# Nanobody variants against an Actinomycetes carrier domain-containing protein

The target is a carrier domain-containing protein from Actinomycetes.

Target sequence: MTFSPNQRAAGQLRPWLQDRVADFTDRDPATIDTAAPLADLGLDSVYALALCGEIEDHLGVSLEPTIVWDHPTIDALTEYLCGLPVEAGT

Starting nanobody, numbered sequentially along the chain: EVQLVESGGGLVQPGGSLRLSCAASGFPFFLRGMSWVRQAPGKGLEWIGRIRVTGGTDYNPSLQSLVTISRDNSKNTLYLQMNSLRAEDTATYYCARGDARYLYAHYWGQGTTVTVSS

Structure prediction before any mutation:
Amino acid sequence: MTFSPNQRAAGQLRPWLQDRVADFTDRDPATIDTAAPLADLGLDSVYALALCGEIEDHLGVSLEPTIVWDHPTIDALTEYLCGLPVEAGT
Amino acid sequence: EVQLVESGGGLVQPGGSLRLSCAASGFPFFLRGMSWVRQAPGKGLEWIGRIRVTGGTDYNPSLQSLVTISRDNSKNTLYLQMNSLRAEDTATYYCARGDARYLYAHYWGQGTTVTVSS
Repeated sequence: MTFSPNQRAAGQLRPWLQDRVADFTDRDPATIDTAAPLADLGLDSVYALALCGEIEDHLGVSLEPTIVWDHPTIDALTEYLCGLPVEAGT
Repeated sequence: EVQLVESGGGLVQPGGSLRLSCAASGFPFFLRGMSWVRQAPGKGLEWIGRIRVTGGTDYNPSLQSLVTISRDNSKNTLYLQMNSLRAEDTATYYCARGDARYLYAHYWGQGTTVTVSS
């Protein structure tokens, strides 16, 4: 049994990331500043690895575990993830 | 290789309880959220709930009073405790990696069958 949905629909990934970060930091998603560095929001290194894993499971892609440090805000992650090739476009 | 293997299904009488297990291997279990989903005969998939890396849980509101999801990271095992079982809880129960709330997952187990019958 397999399910492989495409969940990179435009405009949905940023709020999804806000919700994930809020979960890891025990905050209300509405209070998460998407331009703030994730470390300043309270995301430690174990939870950064876990966030990478959640993104992989959500999008069905393989990611380097370092992407959260390379793109250290929700805004930067959103831009990076939306730009990943569905059809090898980069 | 990622593997998820459910066990603990069987025949149970109405009002009974059952605990299902999902043995995980091939990935760092403690870094991944996990879900339970079920499928009754002839029906679509129904999300039961998920457990986060942090240990927090979210449940389908219609099932919340009947189920408890837990995990034991030292055993790489996910659990589903079901109480006060009814005939309508007869289904195949699957574990999945990630939050399968919208019925999407890359890795699913084979399922374990629970039959609730007198």

All structures and binding effects described here come from computation, not from experiment.

## L31N/Y104I

The L31N/Y104I mutant is far less likely to bind, by the model, than the starting design, which is the first reference. Before the edits, L31 in CDR1 only grazes target V46, L49 and A50, and Y104 in CDR3 grazes target F3, P5 and Q7. The mutant cannot be placed reliably on the target. Such light contacts do not explain so large a loss, and neither edit can be blamed alone.

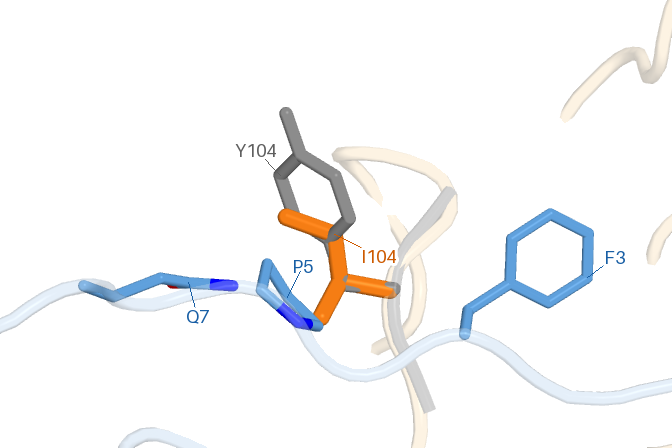
Y104I laid onto the starting design's pose, with the old side chain in gray, the new one in orange and target F3, P5 and Q7 in blue. Throughout, dashed lines are the polar contacts of just the one model drawn; the text counts only contacts that most of the models share.

## R101E

R101E raises the predicted affinity and is carried forward. Neither arginine nor glutamate holds a stable target contact at this CDR3 position. Elsewhere, binder R52 gains a salt bridge to target D19, and binder V53 and Y104 settle against target E54 and G60, respectively. The benefit may be indirect, perhaps because reversing the charge changes how the loop sits.

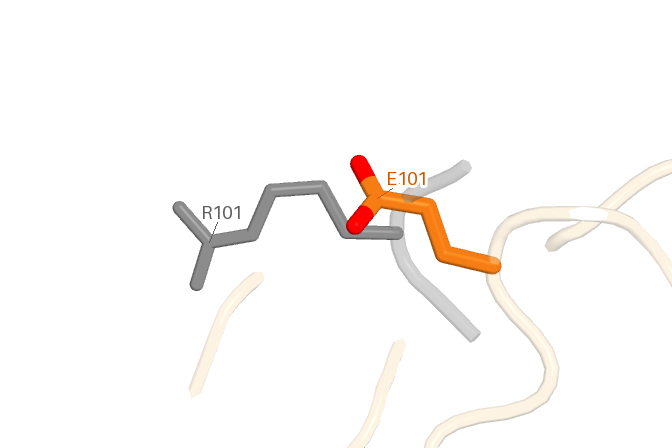
R101E, with no target residue near enough to be drawn.

## Y104E

Y104E leaves the modelled interaction about as strong as before, and the reference stands. The tyrosine rests against target G60, whereas the glutamate finds no lasting partner. The binder shifts its pose, and its V53 loses contact with target E54. Neither packing contact appears essential.

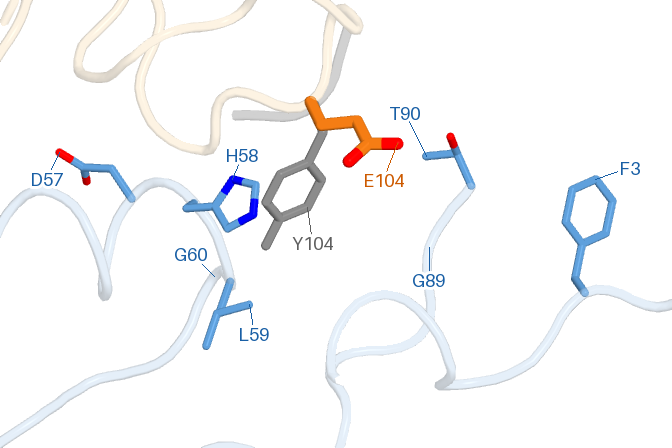
Y104E with target F3, D57, H58, L59 and G60.

## A105S

A105S comes out level with the reference in the prediction and is not kept. Neither side chain engages the target consistently from this CDR3 position, so the added hydroxyl probably has nothing to offer. Binder Y104 loses its contact with target G60 at no evident cost.

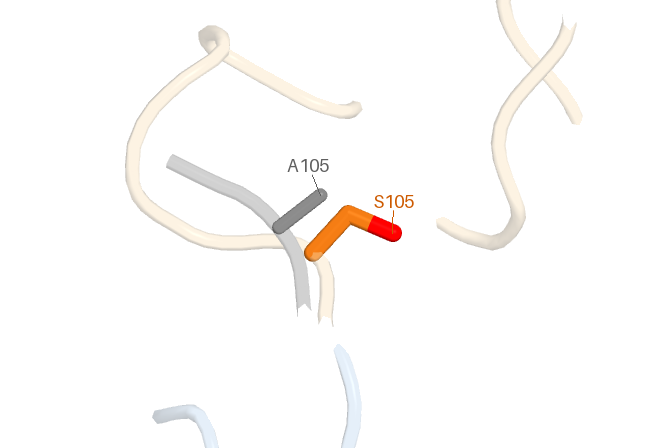
A105S, with no target residue within drawing range.

## G33S/H106R

With G33S/H106R the modelled interaction gets stronger, and this mutant becomes the reference. In CDR1, G33 only brushes target E54, while serine forms a hydrogen bond to it. In CDR3, H106 has only marginal contact with target T90, while the longer arginine hydrogen-bonds to target S62 and the backbone of target V61.

Binder E101 also gains a salt bridge to target R20. Against that, binder V53 stops packing against target E54, and binder D99 comes close to the like charge of that glutamate. The new polar contacts plausibly outweigh these costs, but the credit cannot be divided between the edits.

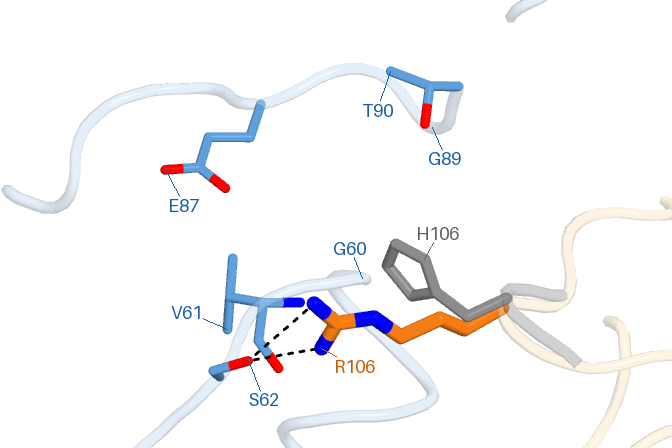
H106R with target G60, V61, S62, E87 and T90.

## R32Y

R32Y is expected to hurt binding greatly. In CDR1, R32 lies against target G53 and forms salt bridges with target E56 and D57. Tyrosine packs against target G53 and D57 but has no charge to pair with the acids, which probably accounts for the drop. Binder R97 also loses its packing against target D57, and binder E101 its salt bridge to target R20.

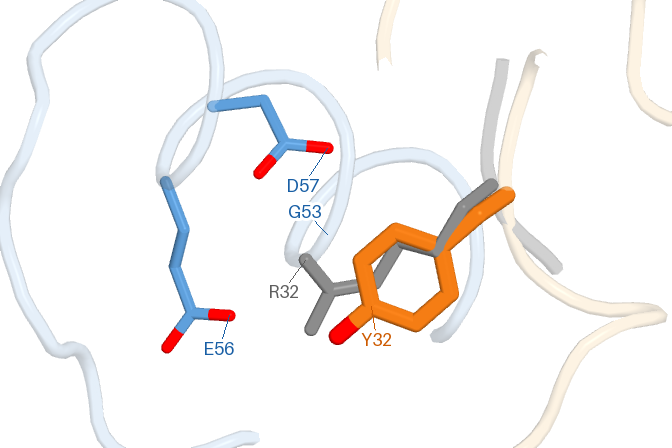
R32Y with target G53, E56 and D57.

## R97Y

R97Y comes out far behind in the prediction. In the reference, this CDR3 arginine both packs against target D57 and forms a salt bridge with it. With tyrosine, no dependable binding arrangement emerges. The result suggests that positive charge facing target D57 helps anchor the whole binder.

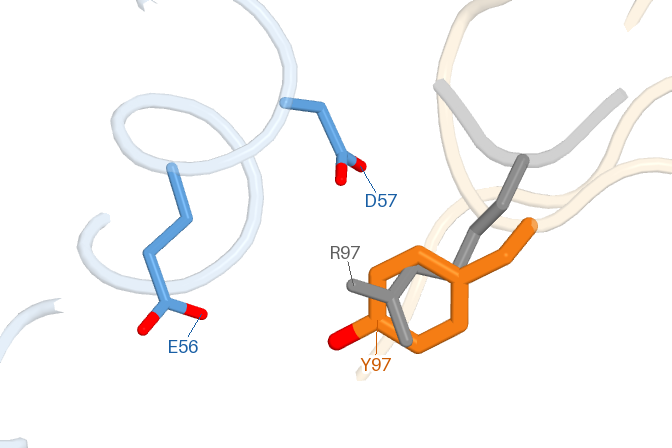
R97Y beside target E56 and D57.

## R32S/Y102M

Predicted affinity is lower for R32S/Y102M. The short serine gives up the arginine's salt bridges to target E56 and D57 and only skims target E54. In CDR3, Y102 packs against target Q7, which methionine hardly reaches. The salt bridge from binder E101 to target R20 also disappears. Lost charge pairing at binder position 32 would agree with R32Y, although Y102M may contribute.

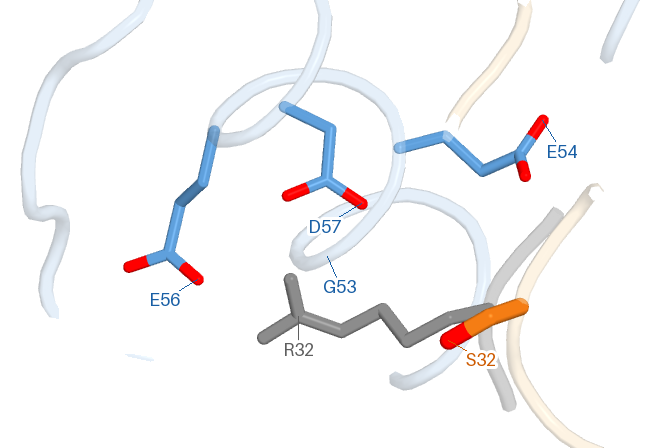
R32S with target G53, E54, E56 and D57.

## R52H/Y104S

R52H/Y104S weakens the modelled interaction. In CDR2, R52 forms salt bridges with target D19 and D23 despite lying near the positive target R20. Histidine exchanges these for a hydrogen bond to that arginine. Binder Y104 packs against target T2 and F3 in this reference, and serine keeps only the F3 contact. Binder D99 and E101 also lose their salt bridges to target R20. Disruption of this charged network is a likely cause, though the edits are not separated.

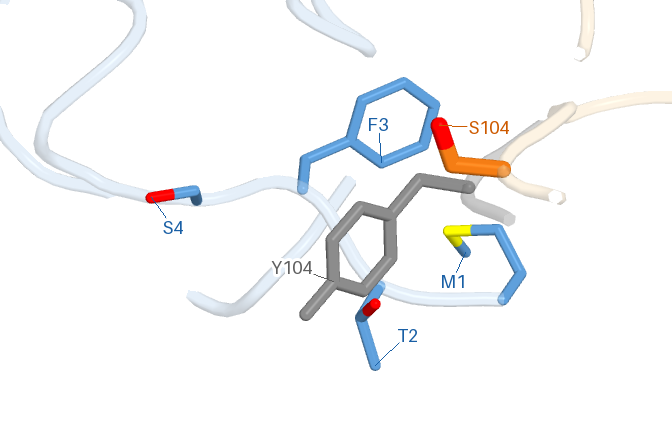
Y104S with target M1, T2, F3 and S4.

## G56K

G56K is expected to help binding and joins the reference. Glycine at this CDR2 position makes no persistent contact, whereas lysine reaches target D23 and packs against it. A long, positive side chain plausibly suits this acidic spot, although no salt bridge is seen there. The gain comes even though binder E101 loses its salt bridge to target R20.

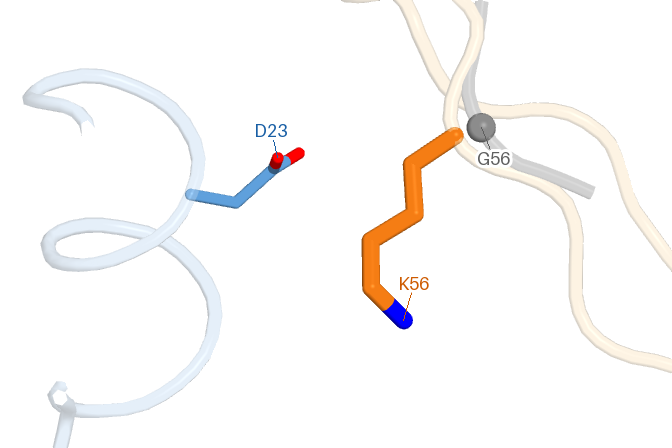
G56K beside target D23.

## R32Y/R106K

The R32Y/R106K mutant is less likely to bind, by the model. Tyrosine again offers only packing where R32 pairs with target E56 and D57 and hydrogen-bonds to the backbone of target G53. Binder R106 hydrogen-bonds to target S62 and the G60 backbone and forms a salt bridge with target E87, while lysine merely brushes S62. The backbone of binder S33 also loses its hydrogen bond to target E54. Since R32Y is damaging alone, the decline need not come from R106K.

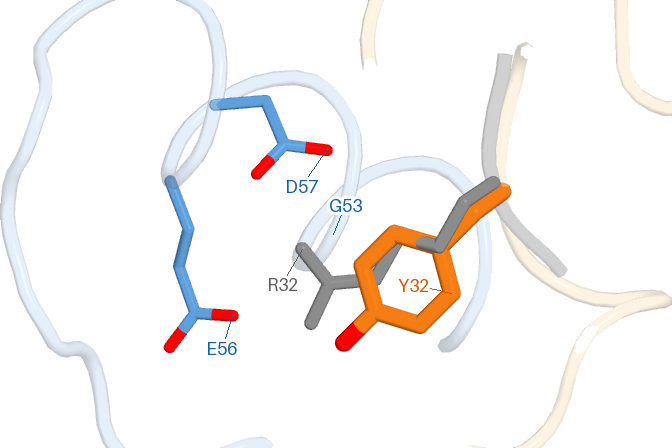
R32Y in the double mutant, with target G53, E56 and D57.

## Y104T/A105T

Y104T/A105T makes little difference to predicted affinity and is not adopted. The tyrosine's packing against target T2, F3 and G60 gives way to hydrogen bonds from T104 to the backbone of target D57 and H58, and binder T105 lightly touches that aspartate. Binder Y102 gains contact with target H58, while binder R32 loses its hydrogen bond to target G53. The gains and losses may roughly cancel.

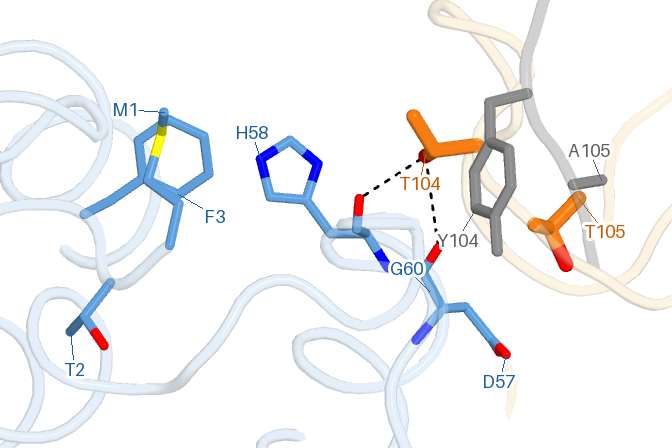
Y104T/A105T with target T2, F3, D57, H58 and G60.

## D99K

D99K makes the modelled interaction much weaker. The CDR3 aspartate forms a salt bridge with target R20, whereas lysine has no stable partner and may be repelled by that arginine. The damage spreads, as binder S33, R52 and T54 lose polar contacts with target E54, D19 and D23, respectively. New packing between binder L31 and target L49 does not compensate.

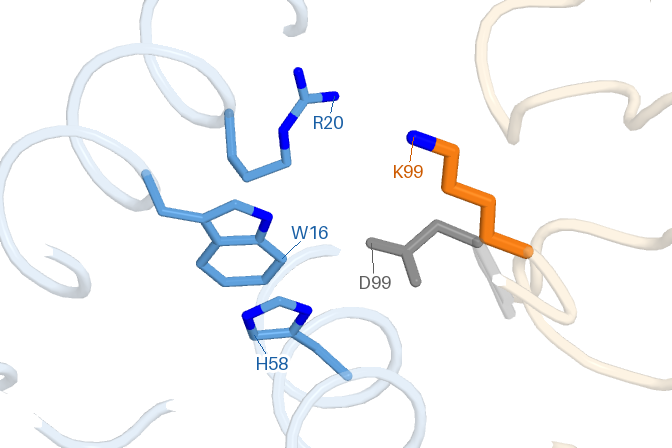
D99K with target W16, R20 and H58.

## D99P

D99P comes out ahead in the prediction and becomes the reference. Proline also gives up the salt bridge to target R20, but it packs against target E54 and H58. Binder E101 now pairs with target R20 and hydrogen-bonds to target W16, and binder Y102 meets target H58. Losses include the binder S33 backbone hydrogen bond to target E54 and the binder R52 salt bridge to target D23.

Read together with D99K, this suggests that binder position 99 needs no negative charge but tolerates a long, positive side chain poorly. A compact, neutral ring may fit better beside target E54, and may also stiffen the loop.

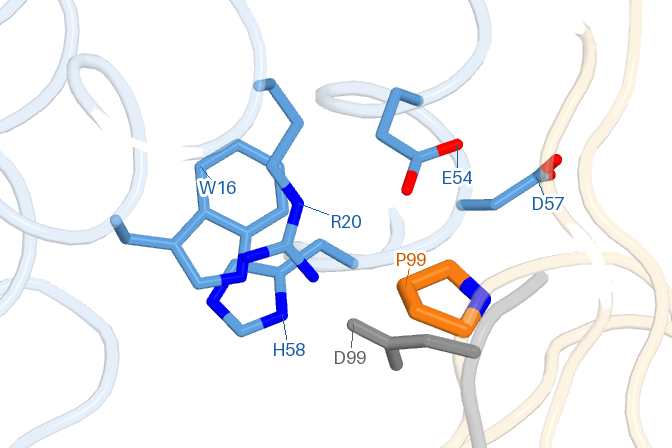
D99P with target W16, R20, E54, D57 and H58.

## R97H/Y104F

Predicted affinity falls sharply with R97H/Y104F. Histidine, shorter than arginine and mostly uncharged, loses the salt bridge to target D57 and scarcely contacts it. Phenylalanine preserves the tyrosine's packing against target G60. Binder P99 separates from target H58, and binder E101 from target W16 and R20. R97H is the likelier cause, given R97Y and the tolerance of position 104, but this mutant does not isolate it.

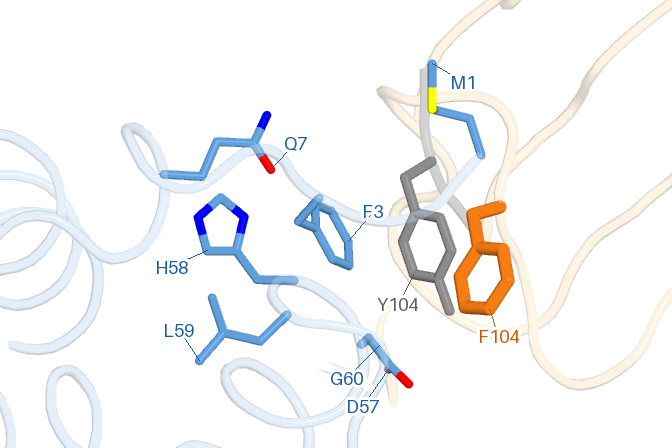
Y104F with target F3, Q7, D57, H58 and G60.

## T54N/E101F

T54N/E101F is much less likely to bind, by the model, and its position on the target is uncertain. In the reference, T54 in CDR2 hydrogen-bonds to target D23 and packs against target D23, F24 and Y47, while binder E101 engages target W16 and R20. Asparagine lacks threonine's methyl group, and phenylalanine cannot reproduce glutamate's polar contacts. Either edit, or both, could be responsible.

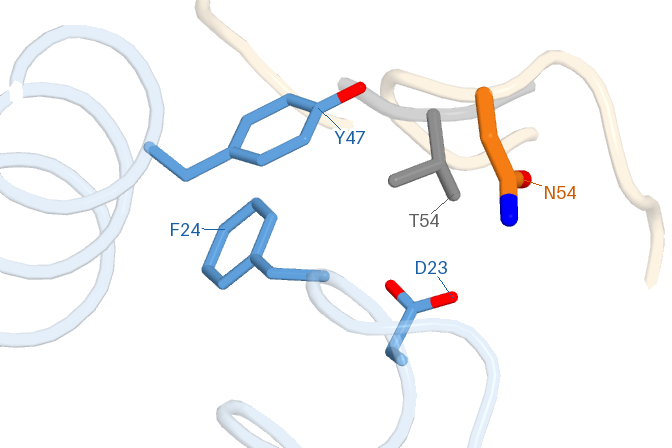
T54N with target D23, F24 and Y47.

## R106K

R106K alone leaves predicted affinity essentially unchanged, so arginine stays. The hydrogen bonds to target S62 and the G60 backbone vanish without replacement, as does the one from binder R32 to target G53. These bonds appear dispensable in this reference, which supports R32Y as the main liability in R32Y/R106K.

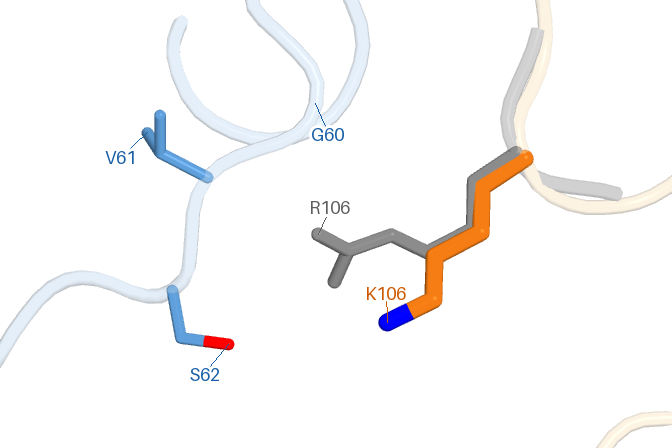
R106K with target G60, V61 and S62.

## L31W

L31W comes out behind in the prediction and is not kept. Leucine and tryptophan alike make only glancing contact with target V46 and A50, so the larger ring adds no real packing. Binder R106 loses its hydrogen bond to target S62, but R106K loses it without penalty. The contacts therefore leave this decline unexplained.

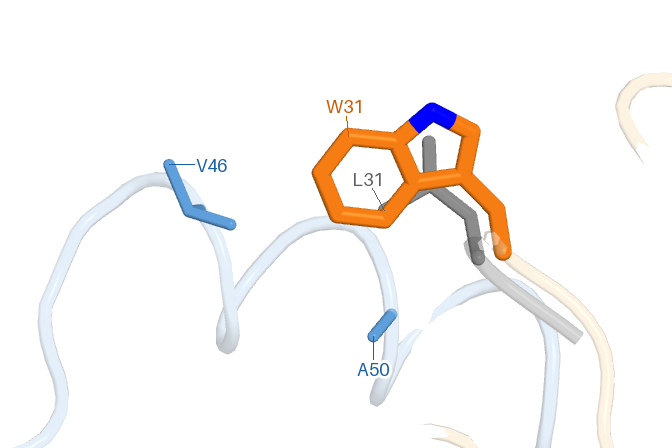
L31W beside target V46 and A50.

## The design and the target's preferences

The best design of the series carries G33S/G56K/D99P/R101E/H106R. It comes out far ahead of the starting nanobody in the prediction, and its interface is modelled with confidence.

Sequence: EVQLVESGGGLVQPGGSLRLSCAASGFPFFLRSMSWVRQAPGKGLEWIGRIRVTGKTDYNPSLQSLVTISRDNSKNTLYLQMNSLRAEDTATYYCARGPAEYLYARYWGQGTTVTVSS

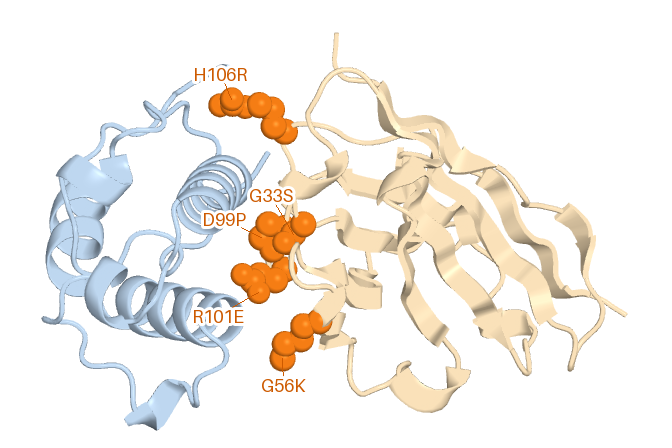
The whole final complex, with the target in pale blue, the binder in pale orange and the side chains that differ from the start as orange spheres.

Above all, the predictions favor arginines at binder positions 32 and 97, facing the acidic target helix that carries E56 and D57. In CDR2 they favor long, positive side chains at 52 and 56, near target D19 and D23. Between these, the small, branched V53 and T54 of the binder lie against the aromatic target residues F24 and Y47, although neither is tested alone.

In CDR3, the preferred residues are a neutral proline at 99, against target E54 and H58, and a glutamate at 101, toward target W16 and R20. Binder S33 and R106 add hydrogen bonds and are favored as a pair, though lysine serves about as well at 106. Binder positions 104 and 105 accept several polar replacements with little predicted effect.

The predictions argue against uncharged replacements for binder R32 or R97, against positive side chains at binder positions 99 and 101 near target R20, and against a bulky tryptophan at binder position 31. Overall, they favor charge matched locally: positive toward the target's acidic residues, and negative or neutral where CDR3 approaches target R20.